Substitutions in a nanobody designed against a PadR regulator domain

The target was a protein from Balneolaceae containing the N-terminal domain of a PadR transcription regulator, and the sequence used may represent only one domain of it.

Target sequence: MKLLTRTEEFILLAVWKLRDDAYSIPIQEKLNEITDKDWSLGGIYMPLERLEKRGFLKSQLSDSTPERGGRQKRIYSLTPSGKEALHHAYEVQQAIWQGVPQLLFGGN

Starting nanobody (VHH): QVQLVESGGGLVRTGGSLRLSCAASGSDLSEIVFKWYRQAPGLQREWIATIFVDGDVDYASSVEGRFTGSRENEETVYLYLNNLEPEDTAVYYCEVLVLRSSLVYWGQGTQVTVSS

Predicted starting complex, target first:
């Protein structure tokens, strides 16, 4: 399994954290919050589409009514493959960081 | 509102080439993504290519290597169709996604016909 890029991992996690509210603007806001940087909508859309075409995300259009002034929104969610890819990334991260916090961040 | 005008379709022989264009006009066209689809009679609409905001392009495997998408500017894209085969005969549609509004617009399509 190819390892997720950092951006792909962040996108998948942002989608999971947002549950049923994972569309472009909330995803952008969640990423800005998590990473303390300004993500562009274009920079978010490209990995979103690529992750969906790779089968790690799926999406559907939400219902919107004119009375609420809402716009039709594409809501994303993780697939089983997306969860598996996140689990793999987590395992690699745990292995890479083993022993590091005590030695690197400890002391003077 | 957004209007889309596709053009460049026509009749061409097997092995020929065409250039399709899609021009978007209207208000609130910041950060738009263009997609190309095609639909042959009796078939479902098939995704062909996505031209992202920065001009990067992803292709369906069925056309990769033969079709080239490019972005002229924020409101106009091209799709170069090379080495055309009869199976490429379809109506080609441009879709625009306005990222900030999440609204999707479609053109009326342009016919491409590839003769034997």
């Amino acid at each position: 399994m190819k390892l997720l890029t950092r951006t792909e991992e962040f996108i998948l996690l942002a989608v999971w954290k947002l549950r049923d509210d994972a569309y472009s603007i909330p995803i952008q806001e969640k990423l800005n919050e998590i990473t303390d940087k300004d993500w562009s909508l274009g920079g978010i859309y490209m990995p979103l589409e690529r992750l969906e075409k790779r089968g790690f995300l799926k999406s559907q259009l939400s219902d919107s009514t004119p009375e609420r002034g809402g716009r039709q929104k594409r809501i994303y969610s993780l697939t089983p493959s997306g969860k598996e890819a996140l689990h793999h990334a987590y395992e690699v991260q745990q292995a890479i960081w083993q022993g590091v916090p005590q030695l690197l961040f400890g002391g003077n | 509102q957004v209007q889309l005008v596709e053009s460049g379709g026509g009749l061409v022989r097997t092995g020929g080439s065409l250039r399709l264009s899609c021009a978007a006009s209207g208000s609130d066209l910041s950060e738009i993504v263009f997609k190309w689809y095609r639909q042959a009679p009796g078939l479902q609409r098939e995704w062909i290519a996505t031209i992202f905001v920065d001009g990067d392009v992803d292709y369906a495997s069925s056309v990769e290597g033969r079709f080239t998408g490019s972005r002229e500017n924020e409101e106009t894209v091209y799709l170069y169709l090379n080495n055309l085969e009869p199976e490429d005969t379809a109506v080609y549609y441009c879709e625009v996604l306005v990222l900030r509004s999440s609204l999707v617009y479609w053109g009326q399509g342009t016919q491409v016909t590839v003769s034997s």

The target site comprised helical residues S24, I25, L41, G42, Y45, M46, E49, R50 and K53, strand residues L61, R74 and Y76, and loop residues Y23, R71, Q72 and K73. Numbering is sequential along each chain and follows no antibody scheme. All structures and effects on binding were computed, not measured. Each round placed substitutions in the nanobody and compared the result with the baseline, the best design up to that point.

Round 1 tested D58->H/L99->Y, which ranked far below the starting design. In CDR2, D58 had formed a salt bridge with target R50, while L99 in CDR3 had rested against target L41 and Y45. The variant could not be placed reliably, and the effects of removing the charge and enlarging the leucine could not be separated.

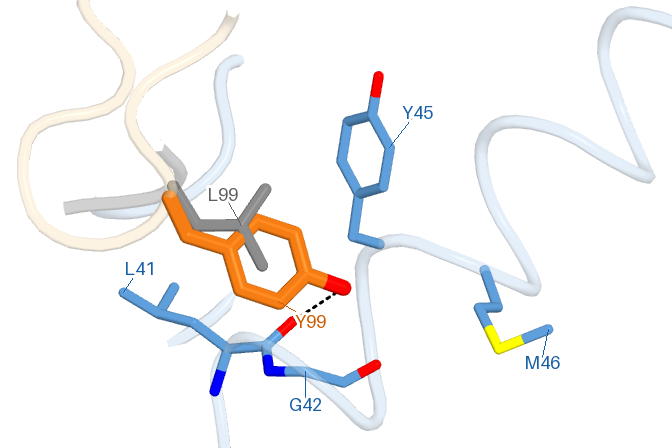
L99->Y beside target L41, G42, Y45 and M46, with the old side chain gray, the new one orange and target residues blue. Each close-up shows one of several predicted models, with close polar atoms joined by dashes; only those that persist from model to model count as bonds in the text.

In round 2, D58->V/S102->Y gave a large predicted loss. Valine could not keep the salt bridge to target R50, and tyrosine replaced a small CDR3 serine that had hydrogen-bonded to target S24. No dependable binding mode emerged, and either change could have been responsible.

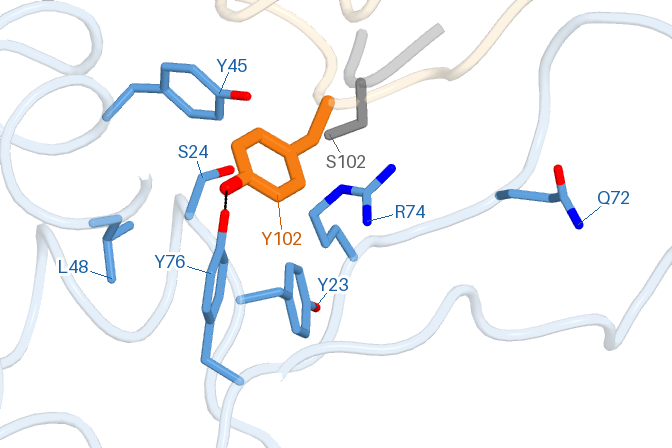
S102->Y with target Y23, S24, Y45, R74 and nearby residues.

With F52->V in round 3, the nanobody was predicted to bind far more weakly. The CDR2 phenylalanine had lain across target Y45, M46 and E49, and without it the pose was uncertain. Valine was probably too small to cover this helical surface.

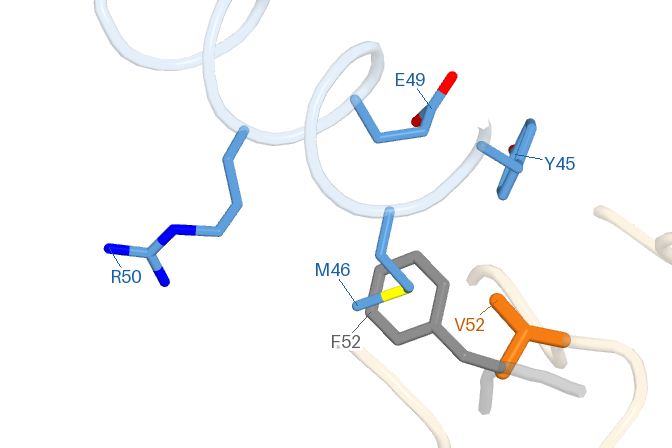
F52->V with target Y45, M46, E49 and R50.

Round 4 examined L99->Y alone, and it ranked lower. The tyrosine kept the contacts with target L41 and Y45, reached G42 and hydrogen-bonded to S24 through its backbone. Although new hydrogen bonds also formed elsewhere, binder V33 and K35 lost their interactions with target Y45, and binder T50 lost its hydrogen bond to E49. The larger ring may have shifted the interface. This loss was smaller than in round 1, suggesting that D58->H had contributed there.

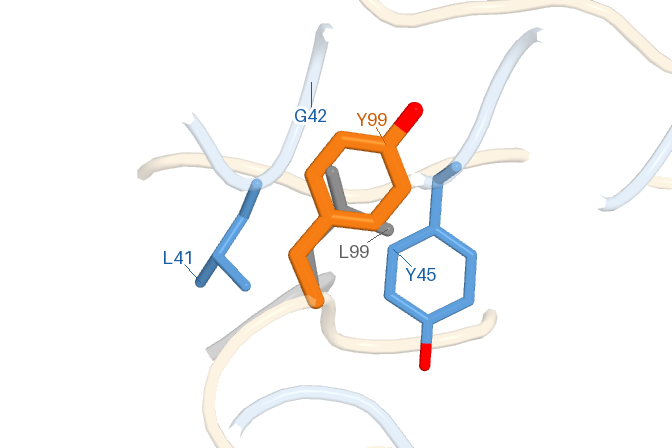
L99->Y with target L41, G42 and Y45.

D56->Y/S102->K, in round 5, ranked far lower. It removed the other CDR2 aspartate paired with target R50 and replaced the serine bonded to target S24. A lysine near the basic target loop could have been unfavorable, but the pose was too uncertain to assign a cause.

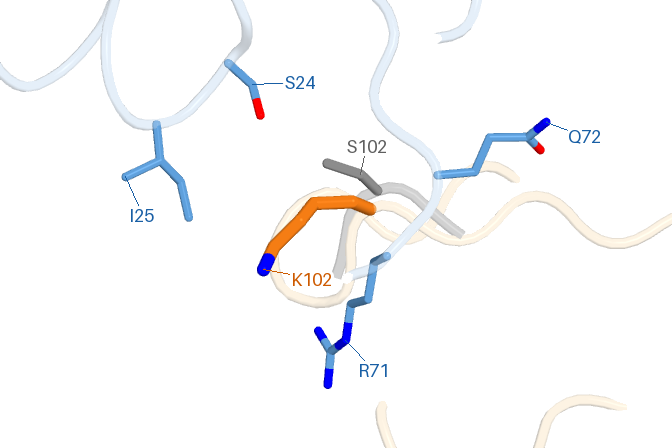
S102->K, overlaid on the baseline pose, with target S24, I25, R71 and Q72.

Round 6 introduced L103->I in CDR3, with little change in rank. Both isomers lay against target R71, offering similar hydrophobic surface and nothing to pair with its charge. Leucine was retained.

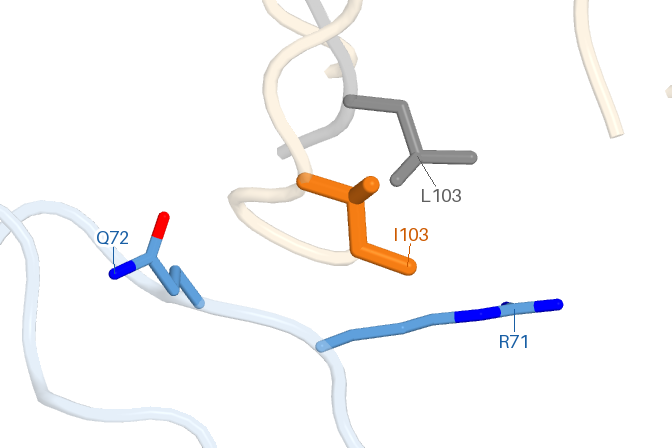
L103->I with target R71 and Q72.

In round 7, E31->D/S101->T left predicted binding about the same. The shorter CDR1 aspartate lost the hydrogen bond to the backbone of target G42 and only grazed L41. In CDR3, T101 brushed target K73 where serine had made no steady contact, and binder R100 gained contact with target L41. Neither substitution was kept.

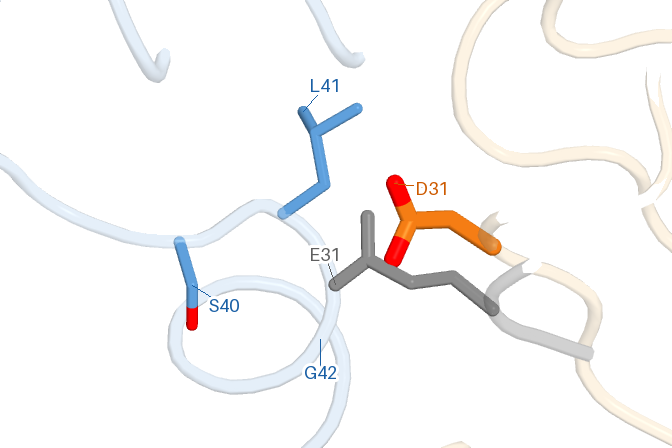
E31->D with target S40, L41 and G42.

Round 8 combined D56->E/L97->Y and produced a predicted gain. The longer glutamate preserved the salt bridge with target R50 and also reached M46. In CDR3, L97 had contacted only target Y45, whereas tyrosine also lay against R74 and hydrogen-bonded to S24. An aromatic ring bearing a hydroxyl plausibly suited this mixed surface, although neither change was tested alone. Both entered the baseline.

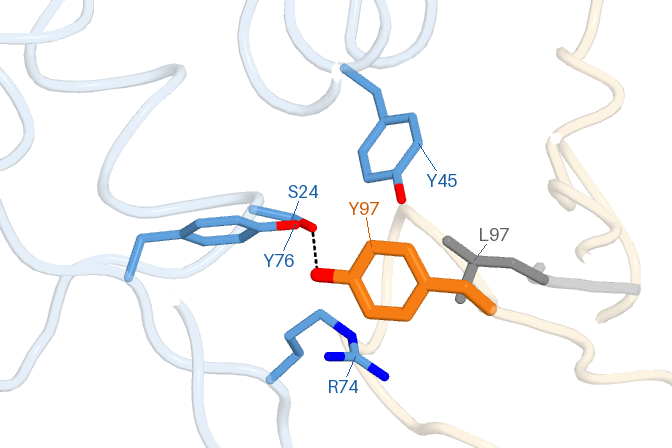
L97->Y with target S24, Y45, R74 and Y76.

The round 9 variant, V33->R/R100->Q, ranked far below this new baseline. V33 in CDR1 had sat against target Y45, and R100 in CDR3 against target I25. No reliable complex was obtained. A long, positive side chain at position 33 may have crowded Y45, but the change at position 100 could also have mattered.

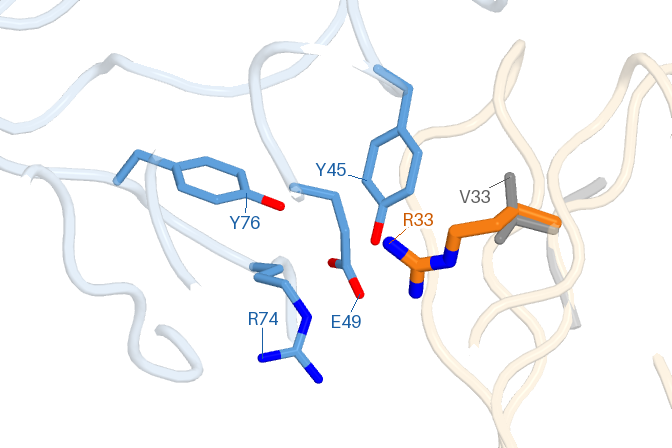
V33->R, overlaid on the baseline pose, with target Y45, E49, R74 and Y76.

For K35->Y/L99->V in round 10, the result was a large predicted loss. K35 in CDR1 had hydrogen-bonded to target Y45 and formed a salt bridge with E49, despite lying near the like charge of R74. Tyrosine could not supply that bridge, and valine shortened the side chain covering target L41 and Y45. The variant had no well-defined pose, leaving the share of each change unknown.

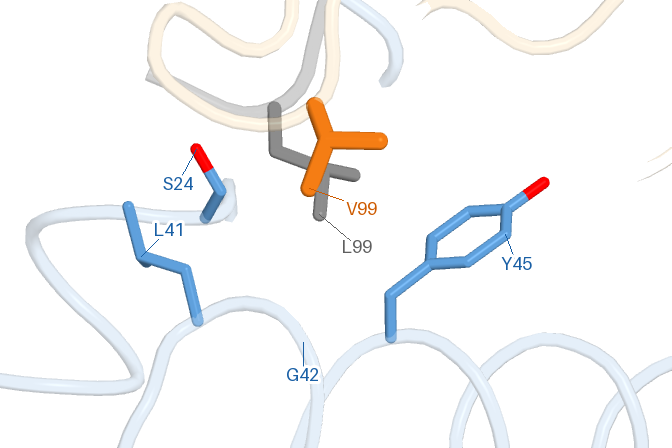
L99->V with target S24, L41, G42 and Y45.

Round 11 tested S101->T alone, and the ranking was essentially unchanged. Serine and threonine both made only marginal contact with target K73, so the added methyl group appeared to have little to engage. Serine remained in the baseline.

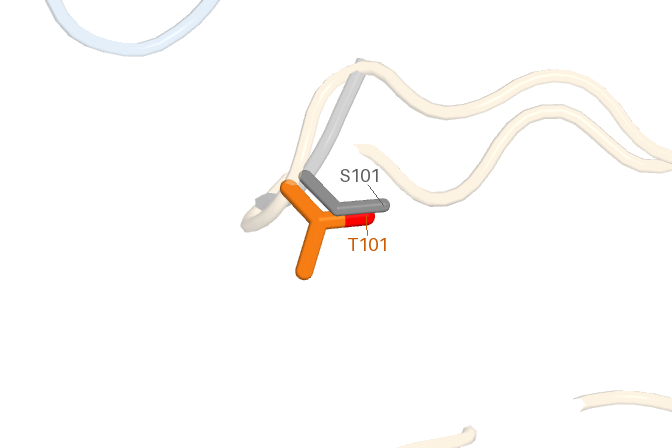
S101->T, with no target residue close enough to be drawn.

In round 12, V33->H/E95->Y was predicted to bind much more weakly. Histidine put a larger, polar ring where valine had met target Y45, and tyrosine removed the CDR3 salt bridge between E95 and target R74. Either could have accounted for the lack of a credible pose.

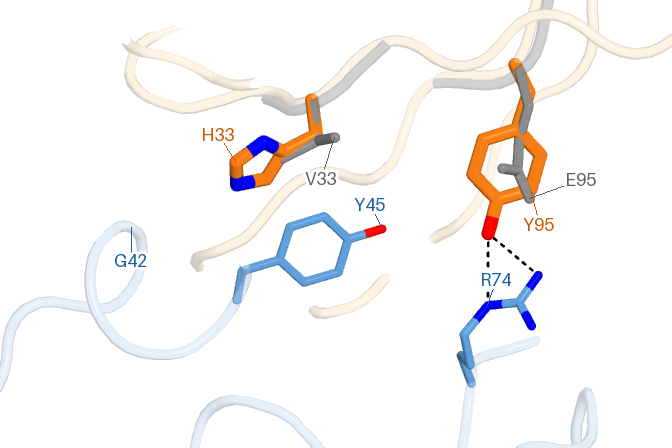
V33->H/E95->Y with target G42, Y45 and R74.

E31->W ranked lower in round 13. In this baseline the glutamate only skimmed target L41 and G42, while tryptophan made fuller contact with both. The added contact brought no predicted benefit, and the contacts did not explain the loss.

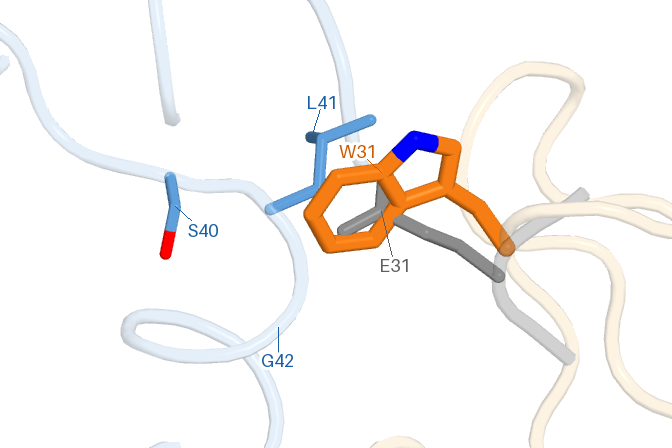
E31->W with target S40, L41 and G42.

With L103->E in round 14, the nanobody was predicted to bind more tightly. Like leucine, glutamate lay along target R71, but it also formed a salt bridge with that arginine and contacted K73. Since isoleucine had made little difference here, the gain probably came from matching the positive charge of the target loop. E103 joined the baseline.

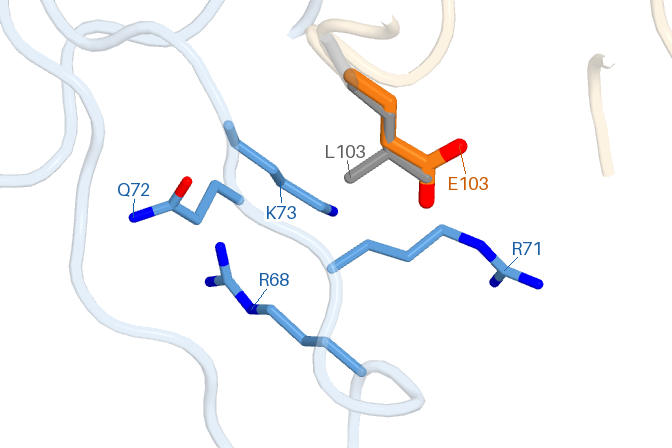
L103->E with target R68, R71, Q72 and K73.

Round 15 introduced E56->V, with no appreciable predicted effect. Valine kept the contact with target M46 but gave up the salt bridge to R50. That bridge therefore seemed dispensable in this background, perhaps because binder D58 could also pair with R50. Glutamate was retained.

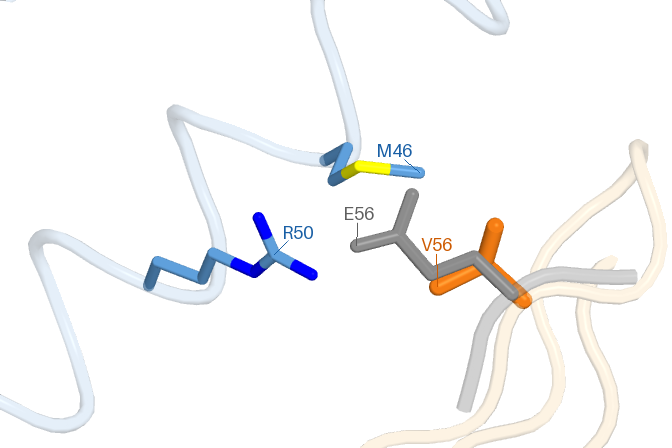
E56->V with target M46 and R50.

In round 16, S101->N ranked far lower. Serine had grazed target K73, and asparagine made similarly faint contact with K73 and R68. These contacts did not account for so large a loss.

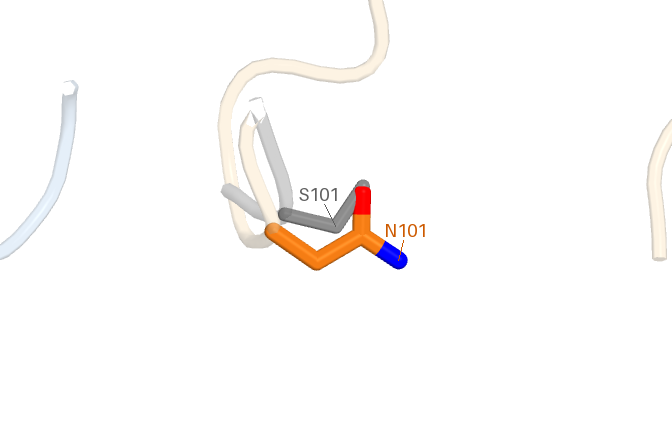
S101->N, with no target residue near enough to be shown.

D54->N/Y97->K gave a predicted loss in round 17. In CDR2, asparagine made firmer contact with target M46 than aspartate had. Lysine, however, lost the tyrosine's hydrogen bond to target S24 and its contacts with Y45 and R74, and placed a positive charge near R74. Other contacts shifted in both directions. Position 97 was the likelier cause, though it was not isolated.

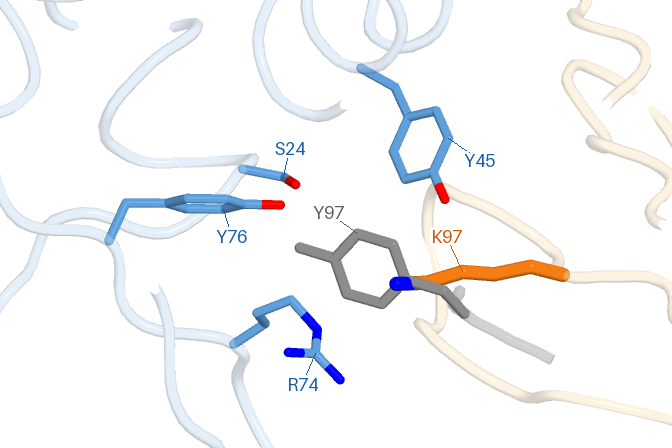
Y97->K with target S24, Y45, R74 and Y76.

Round 18 tested S101->D, which was predicted to bind far more weakly. Like serine, aspartate only brushed target K73, while binder E103 lost contact with K73 and binder V104 with R74. Because neutral asparagine had also ranked far lower and threonine had been tolerated, the cause may have been an effect on CDR3 conformation rather than charge.

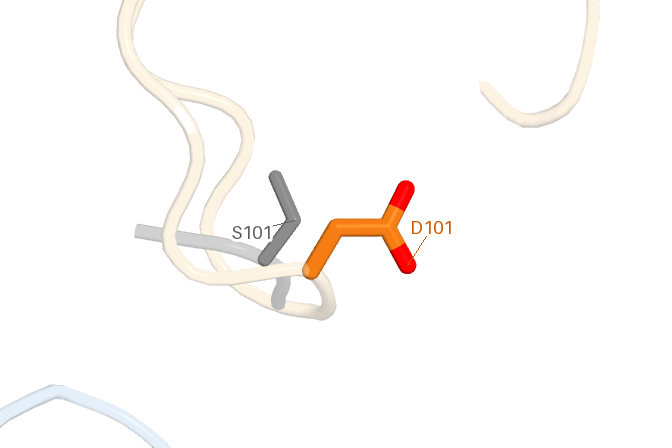
S101->D, with no target residue within drawing range.

The best design was the round 14 baseline, carrying D56->E/L97->Y/L103->E. It ranked far higher than the starting design, and its interface was predicted with confidence.

Final sequence: QVQLVESGGGLVRTGGSLRLSCAASGSDLSEIVFKWYRQAPGLQREWIATIFVDGEVDYASSVEGRFTGSRENEETVYLYLNNLEPEDTAVYYCEVYVLRSSEVYWGQGTQVTVSS

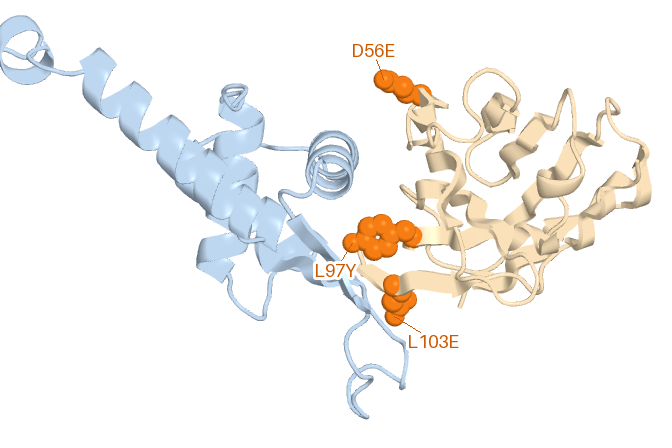
The final complex, with the target pale blue, the nanobody pale orange and the side chains that differ from the start as orange spheres.

Overall, the predictions favored hydrophobic cover around target Y45, supplied by the aromatic F52 and Y97 and the aliphatic V33 and L99 of the binder. Charges were paired around this core: binder K35 with target E49, D58 and E56 with R50, E95 with R74, and E103 with R71. Of these, the acid at position 103 had the clearest support, while position 56 tolerated valine. In CDR3, the small S102 hydrogen-bonded to target S24, and the backbones of S102 and V104 bonded to those of target R74 and Q72. Position 101 favored serine or threonine despite its slight contact.

The predictions argued against valine at binder position 52, tyrosine at 99, tryptophan at 31, and asparagine or aspartate at 101. With less certainty, since the evidence came from paired substitutions, they also disfavored larger residues at 33 and 102, lysine at 97, and removal of the charges at 35, 58 and 95.